# Editing a minibinder against a SiaC family protein

The target is a bacterial SiaC family regulatory phosphoprotein domain-containing protein.

Target sequence: MAFYLEKQKTVSTPYILVDEDKKYMKMEGRSFHENVAEFFREINDWLDGYLAPDFGSFTFDCELNYFNSSTAKLLLNMLMKMDKYASAEKKVTVNWITTESNEIIIECGEDFREEVNNLNFNLVINSEIPQH

Starting binder: NNSRIFLLLLRIFIRFFMRVLGMDEDEVEEFLKKLADEDDDDFDDIFREAEKGDDESYEKLLNLLDRIFEKFLKKRGFDDDDDDDDDQ

Here is the predicted structure of the unmutated complex.
């Protein structure tokens, strides 16, 4: 049975969606809880199992407004793990989604992109369009 | 390798505080010291140990910054219930 996980965002933890049938993971919001390793444990356990066989493809959309150092470390470890298994037959795409005014997140995305070699890392910078 | 990763994470964290507070690096450092003192943490000692560049010292600094970060955001009302409270 394919893995499925959905967690609603809280003050200090992000929205999470993992849908194995769609070969897709999404994170959105904020991540600064002191104990984030426990929050991400189920996701990391799944990812370890998913990436080991011939999984075909995988897409990770990451749209975080800000995050603490523990989350940054976990994200970088996840990215490096994905990069290790990425190849022409096992295509991994990471979309680092932010806005043009979020310079800190843009710079973090640029730094993380330099740490990976095999996966397709895209900086997706949206404009901030005023809404009425 | 581990030192490079920790320095990267530290840079990201410090830039966040500088932007959110609208302060320069010295002002952010002083603010972080005040918040650390509330929990009996010696920011200067932990930061100075991290300059030695070993993994254990970096982990201690990053854990301190995480505790300060969470306290700061809760104190300033960065939560998901109501973002334009009138009298709180």
């Amino acid at each position: 049975m394919a893995f499925y996980l959905e967690k609603q965002k809280t003050v200090s933890t992000p929205y999470i969606l993992v849908d194995e049938d769609k070969k897709y993971m999404k994170m959105e919001g904020r991540s600064f809880h002191e104990n984030v390793a426990e929050f991400f444990r189920e996701i990391n356990d799944w990812l370890d199992g998913y990436l080991a066989p011939d999984f075909g493809s995988f897409t990770f959309d990451c749209e975080l407004n800000y995050f603490n150092s523990s989350t940054a470390k976990l994200l970088l470890n996840m990215l490096m793990k994905m990069d290790k298994y990425a190849s022409a037959e096992k295509k991994v795409t990471v979309n680092w989604i932010t806005t043009e005014s979020n310079e800190i997140i843009i710079e973090c995305g640029e730094d993380f992109r330099e740490e990976v070699n095999n996966l397709n890392f895209n900086l997706v910078i949206n404009s901030e369009i005023p809404q009425h | 390798n581990n030192s490079r990763i920790f320095l990267l994470l530290l840079r990201i964290f410090i830039r966040f505080f500088m932007r959110v507070l609208g302060m320069d690096e010295d002002e952010v450092e002083e603010f972080l010291k005040k918040l650390a003192d509330e929990d009996d943490d010696d920011f200067d000692d932990i930061f100075r140990e991290a300059e030695k560049g070993d993994d254990e010292s970096y982990e201690k600094l990053l854990n301190l910054l995480d505790r300060i970060f969470e306290k700061f955001l809760k104190k300033r009302g960065f939560d998901d219930d109501d973002d334009d409270d009138d009298d709180q």

Every structure and binding change described here comes from a computational model, and none is measured.

## L8F/N63H

The starting binder is the first incumbent, the design to beat. Its L8, in helix 1, rests against target D111, and its N63, in helix 4, grazes target S70. Once L8F/N63H is adopted, the binder is predicted to bind more loosely. No reliable pose emerges. Either ring might crowd the interface, but the two effects cannot be separated.

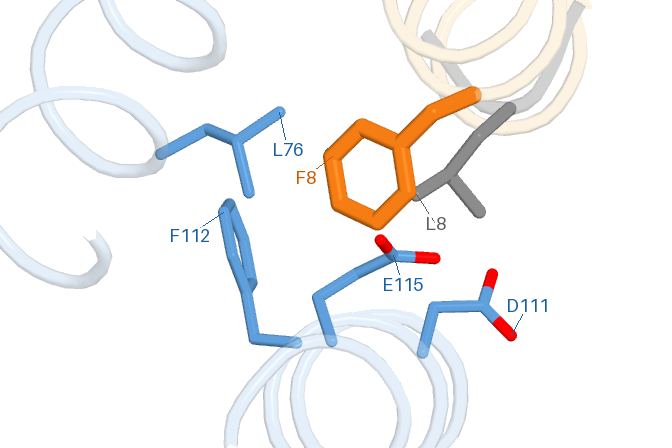
L8F near target L76, D111, F112 and E115, with the old side chain gray, the new one orange and target residues blue. Throughout, dashed lines are the polar contacts of just the one model drawn; the discussion ignores those that don't recur across predictions.

## R15Y

Binder R15, in helix 1, forms a salt bridge with target E107. The R15Y mutant should bind less avidly than the incumbent, according to the prediction. Its placement is uncertain, but a neutral tyrosine is probably a poor substitute for a positive charge facing acidic residues.

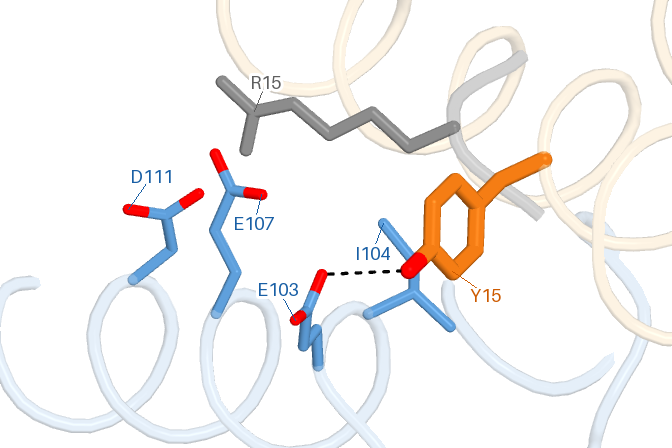
R15Y beside target E103, I104, E107 and D111.

## F69V

Binder F69, in helix 4, lies against target loop residues Y66 and N68. The F69V variant is predicted to engage the target less strongly than the incumbent. The model cannot place it with confidence. Valine may be too short to cover the loop as the ring does.

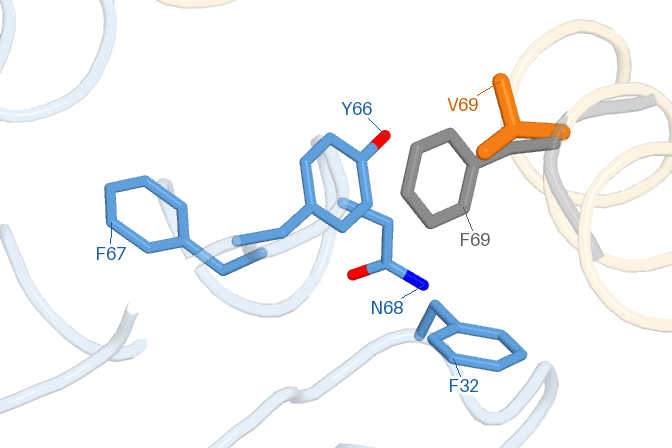
F69V with target F32, Y66, F67 and N68.

## E59D

Binder E59, in helix 4, makes a salt bridge with target K73. With E59D, predicted binding holds about steady, and the incumbent stays. The shorter aspartate keeps the bridge, which likely explains the tie, although binder L73 loses touch with target Y66.

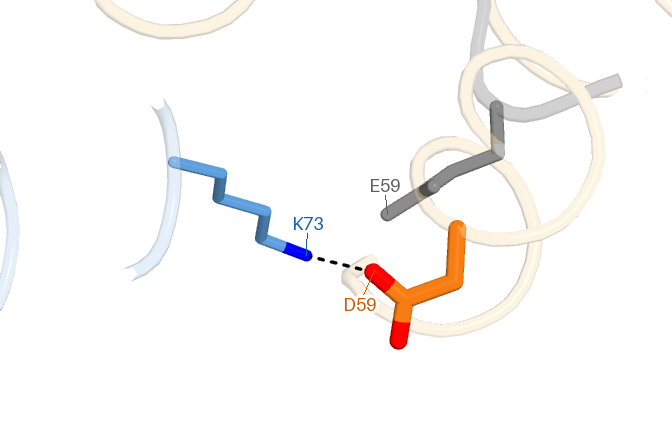
E59D next to target K73.

## I5W/L73M

Binder I5, in helix 1, leans on target L76, while binder L73, in helix 4, meets target F32 and Y66. Carrying I5W/L73M, the modelled complex appears less stable than the incumbent's. There is no dependable pose to inspect. Tryptophan may be too bulky here, though the methionine could equally be responsible.

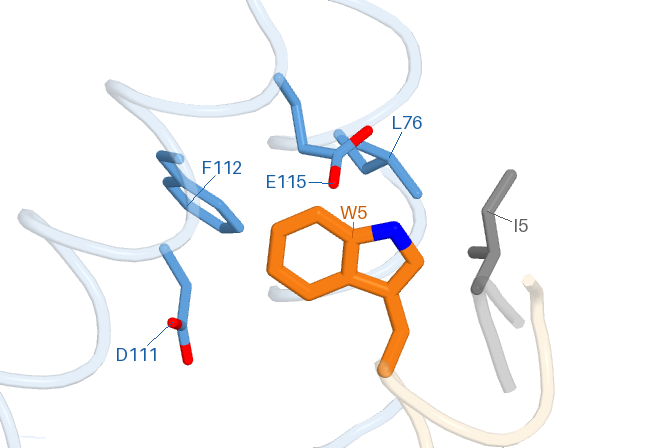
I5W near target L76, D111, F112 and E115.

## F16L

Binder F16, in helix 1, touches target Y66 and I104. Once F16L is in place, the binder is expected to hold the target more loosely. Its pose is unresolved. Leucine is still hydrophobic, so a shorter reach or a different shape is the likelier cause.

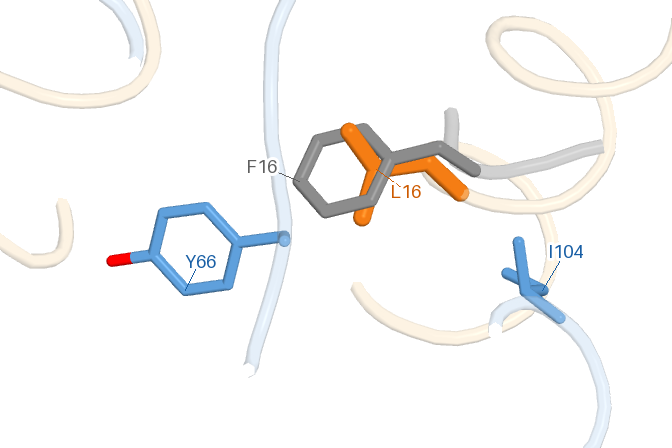
F16L laid onto the earlier design's pose, with target Y66 and I104.

## L9I/F13S

In binder helix 1, L9 sits against target A72 and K73, and F13 against target N68 and S69. The model says the L9I/F13S mutant should bind far more avidly, and it becomes the incumbent.

I9 keeps leucine's partners and adds target S69, to which S13 now hydrogen-bonds. Binder Y58 and L62 gain contact with target K73. Binder L62 and D66 each give up a hydrogen bond to S69, and binder R19 loses its bridge to target E103. A small hydroxyl plausibly suits this polar spot better than a large ring, but neither edit is tested alone.

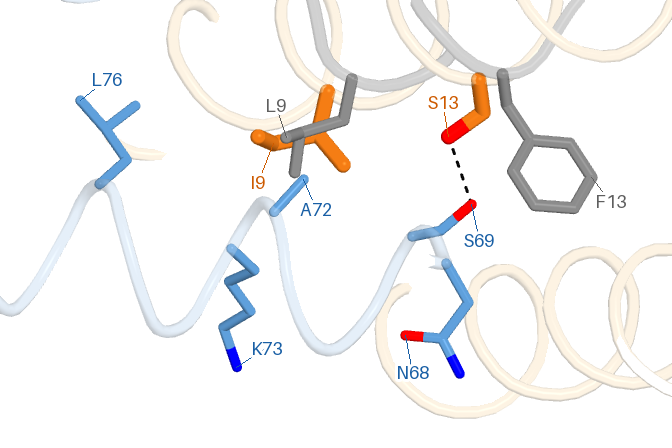
L9I/F13S with target N68, S69, A72, K73 and L76.

## I9L/I12M

Binder I9 touches target S69, A72 and K73, and I12, a helical turn along, touches target C108 and F112. The I9L/I12M variant is predicted to engage the target far less strongly. L9 loses S69, while M12 keeps isoleucine's partners. Elsewhere, binder I5 leaves target M80, binder F69 leaves S69, and the bridge from binder R19 to target E103 returns. These shifts hardly explain so large a drop, and either edit could be responsible.

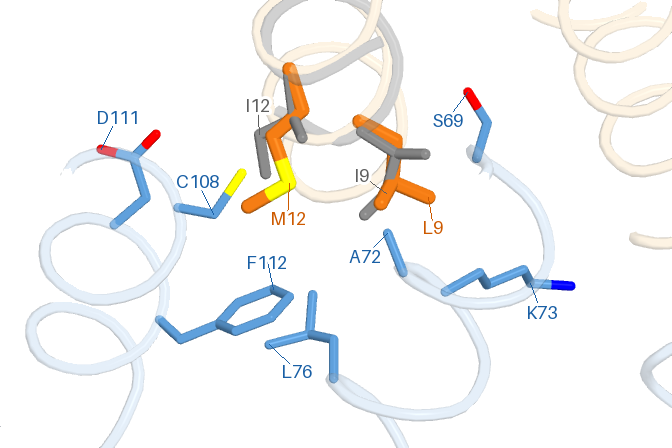
I9L/I12M with target S69, A72, K73, L76, C108 and F112.

## L65R/F69L

In binder helix 4, L65 contacts target S69, and F69 contacts target N68 and S69. With L65R/F69L, predicted binding deteriorates sharply, and no trustworthy pose remains. Losing the ring would fit the F69V result, but a charged arginine pressed into the interface may also be costly.

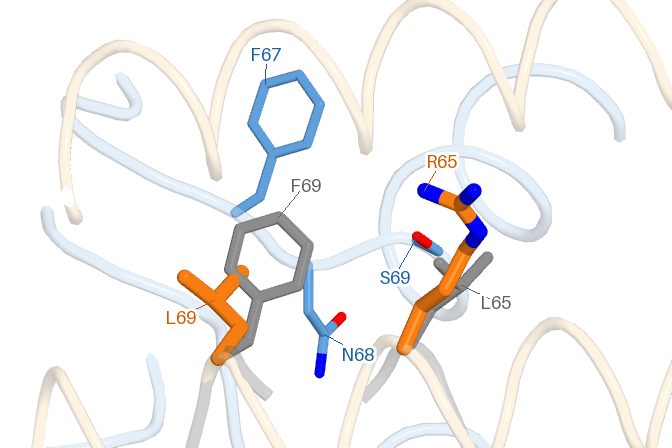
L65R/F69L beside target F67, N68 and S69.

## I9Y/F16V

Binder I9 lies against target S69, A72 and K73, while binder F16 only brushes target Y66 and I104 in this incumbent. Carrying I9Y/F16V, the computed complex appears far less stable. The binder finds no convincing position. Tyrosine might overfill its space against the target helix, valine might fall short of its partners, or both.

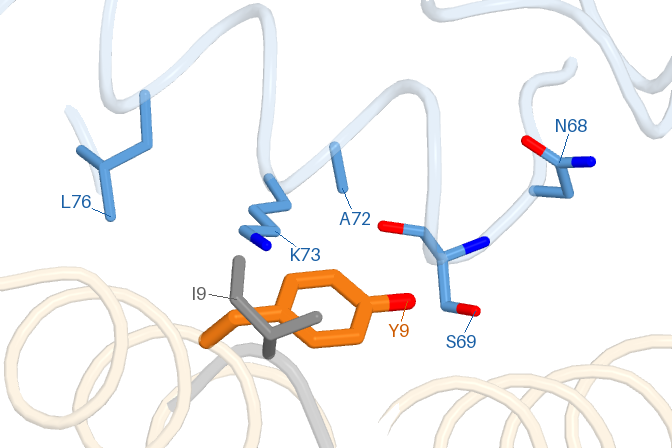
I9Y near target N68, S69, A72, K73 and L76.

## I5V/L62G

Binder I5 meets target L76 and M80, and binder L62, in helix 4, meets target S69 and K73. Once I5V/L62G is adopted, the binder is predicted to bind far more loosely. The model offers no firm pose. Both edits remove hydrophobic surface, and glycine tends to destabilize helices, so either could contribute.

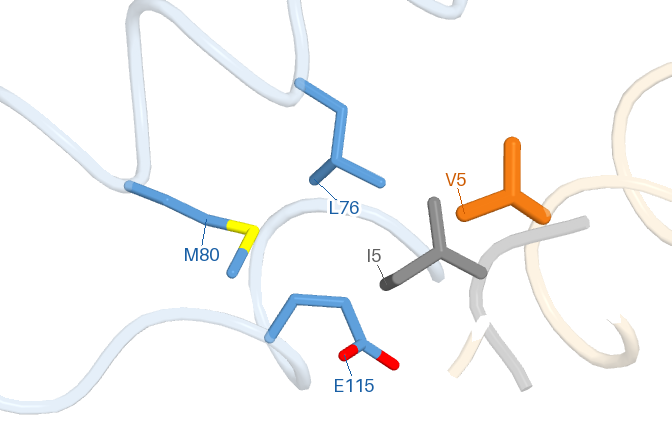
I5V with target L76, M80 and E115.

## E59N

Binder E59 still forms its salt bridge with target K73. By the model's estimate, the E59N mutant should bind more avidly, and it takes over as incumbent.

N59 hydrogen-bonds to K73. Binder F16, D66 and F69 gain contacts with target F67, S70 and F32, respectively. Binder I5 leaves target M80, and binder I9 and F69 leave target S69. Since aspartate kept the charge without benefit, a neutral partner seems sufficient here. The gain may come from the binder settling slightly differently.

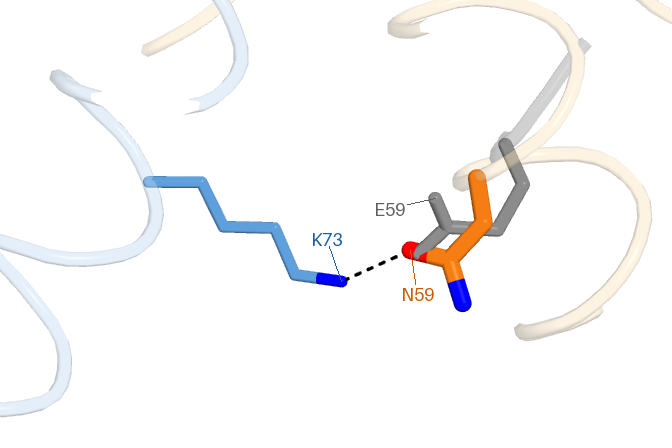
E59N next to target K73.

## R4M/L62M

Binder R4, early in helix 1, forms a salt bridge with target E115, and binder L62 rests against target S69 and K73. The R4M/L62M variant is expected to engage the target far less strongly. Its pose is too uncertain to read. Methionine cannot make the R4 bridge, though a changed fit at position 62 may matter too.

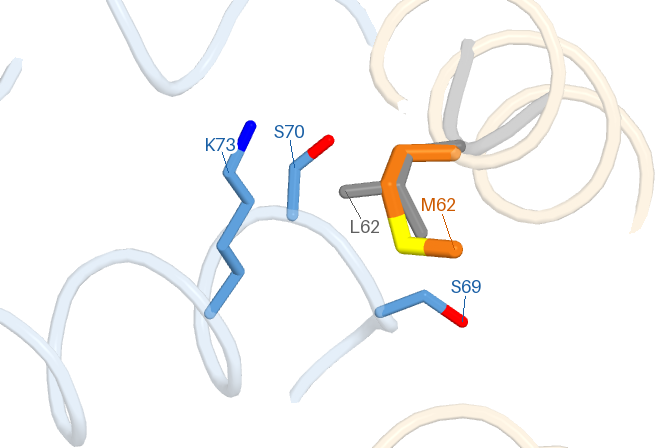
L62M beside target S69, S70 and K73.

## F16I

Binder F16 now spans target Y66, F67, I104 and I105. With F16I, predicted binding falls steeply. I16 keeps F67 and I104 but loses Y66 and I105. Isoleucine branches close to the backbone and probably lacks the reach to join the target's loop and helix as fully.

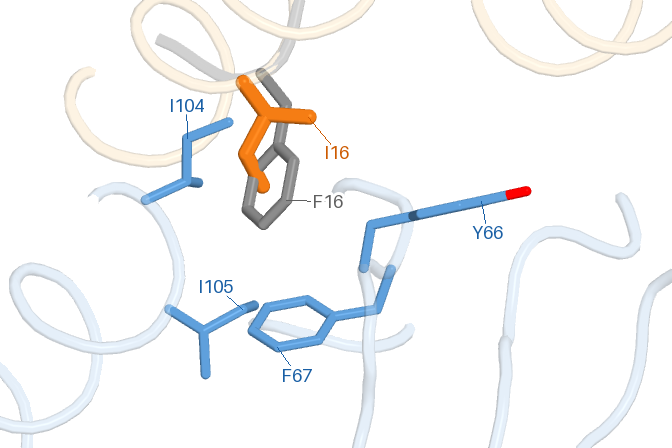
F16I among target Y66, F67, I104 and I105.

## R15M/R67E

Binder R15 lies along target I104 and E107 and forms salt bridges with E107 and D111. Binder R67, in helix 4, touches target E34. Carrying R15M/R67E, the modelled complex appears far less stable.

M15 still touches I104 and E107 but makes no bridges, E67 has no lasting target partner, and binder I9 regains target S69. Both edits remove positive charge near acidic residues, a likely cause that agrees with R15Y, although their shares are unknown.

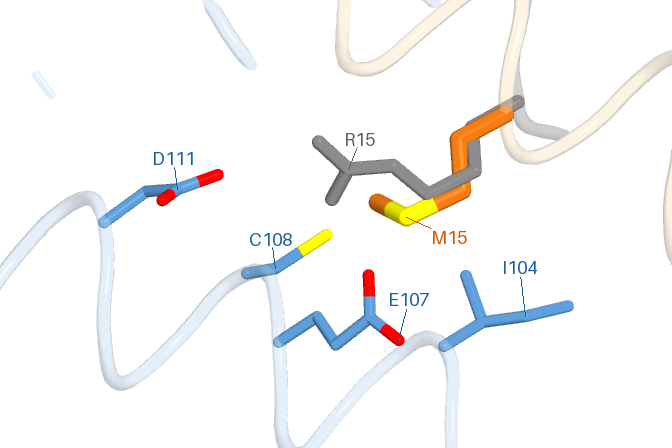
R15M with target I104, E107, C108 and D111.

## F16M/D80Y

Binder F16 contacts target Y66, F67, I104 and I105, while binder D80, in the loop after helix 4, skims target R30. Once F16M/D80Y is adopted, the binder is predicted to bind more tightly, making this the incumbent.

M16 keeps all but I105, and Y80 has no persistent target contact. Binder V20 reaches target Y66, and binder R19 bridges to target E103, while binder R15 no longer nestles against target E107. Long, flexible methionine may fit where branched leucine and isoleucine do not, but a contribution from D80Y cannot be excluded.

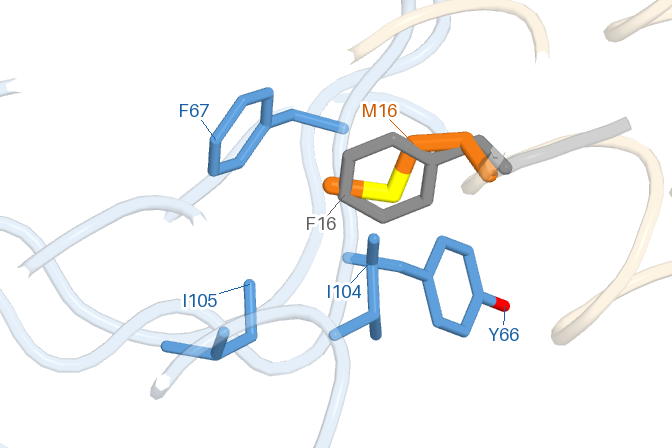
F16M among target Y66, F67, I104 and I105.

## I12M/D87L

Binder I12 sits against target C108 and F112, whereas D87, in the binder's tail, has no regular partner on the target. The I12M/D87L mutant should bind far less avidly, according to the model.

M12 adds target D111, and L87 stays free. Binder R19 trades its salt bridges with target E103 and E107 for a hydrogen bond to target N102. Binder L62 leaves target S69, while binder R15 and M16 gain contact with target E107 and I105, respectively. The longer methionine may shift helix 1, though the earlier I12M mutant gained the E103 bridge, so that loss is no general explanation.

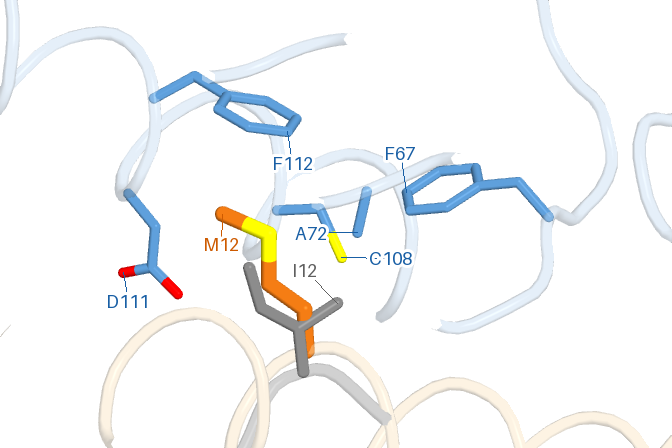
I12M with target F67, A72, C108, D111 and F112.

## D87L/Q88N

Binder D87 and Q88 end the chain, and neither holds a contact with the target. The D87L/Q88N variant is predicted to engage the target about as strongly as the incumbent, which stays. L87 just grazes target R30, and N88 remains free. Since D87L seems harmless here, I12M is the likely cause of the previous drop.

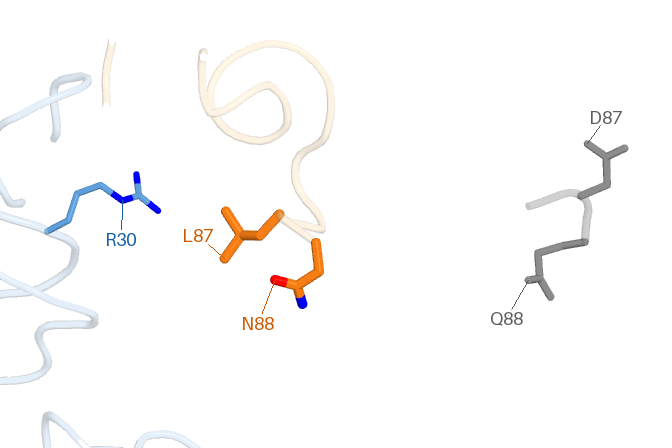
D87L/Q88N near target R30, with the old binder laid onto the new pose.

## What the target wants

The best design carries L9I/F13S/F16M/E59N/D80Y. It has a confidently modelled interface and is predicted to bind far better than the starting binder.

Final binder: NNSRIFLLILRISIRMFMRVLGMDEDEVEEFLKKLADEDDDDFDDIFREAEKGDDESYNKLLNLLDRIFEKFLKKRGFDYDDDDDDDQ

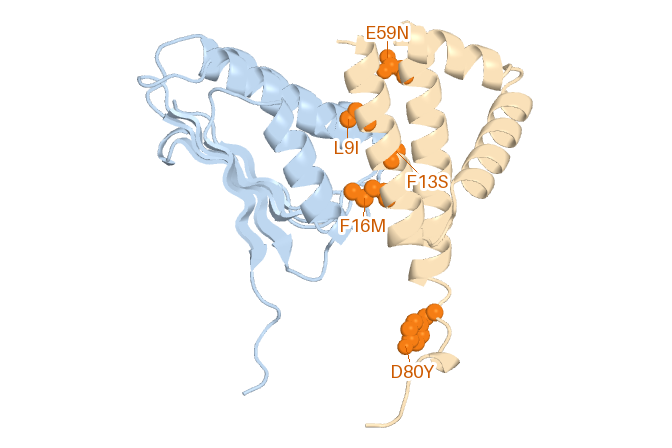
The final complex, with the target pale blue, the binder pale orange and side chains that differ from the start as orange spheres.

On binder helix 1, the predictions favor hydrophobic side chains of particular shapes: I5 and I9 against target L76, L8 beside target D111, I12 against target C108 and F112, and a long side chain such as M16 reaching target Y66, F67 and I104. They also favor arginines at binder positions 4, 15 and 19, facing the acidic target residues E103, E107, D111 and E115. Small, polar S13, introduced together with I9, hydrogen-bonds to target S69.

On binder helix 4, they favor neutral N59 beside target K73, leucines at 62 and 65 against target S69, and aromatic F69 with L73 over target F32 and Y66. Binder D66, never edited, hydrogen-bonds to the target backbone at S69 and S70.

The predictions argue against shrinking binder F69, neutralizing R15, placing short branched residues at 16 and, probably, methionine at 12. Large rings at binder positions 5, 8 and 9 also look risky, though each appears only in a paired edit. The end of the binder's tail seems to matter little.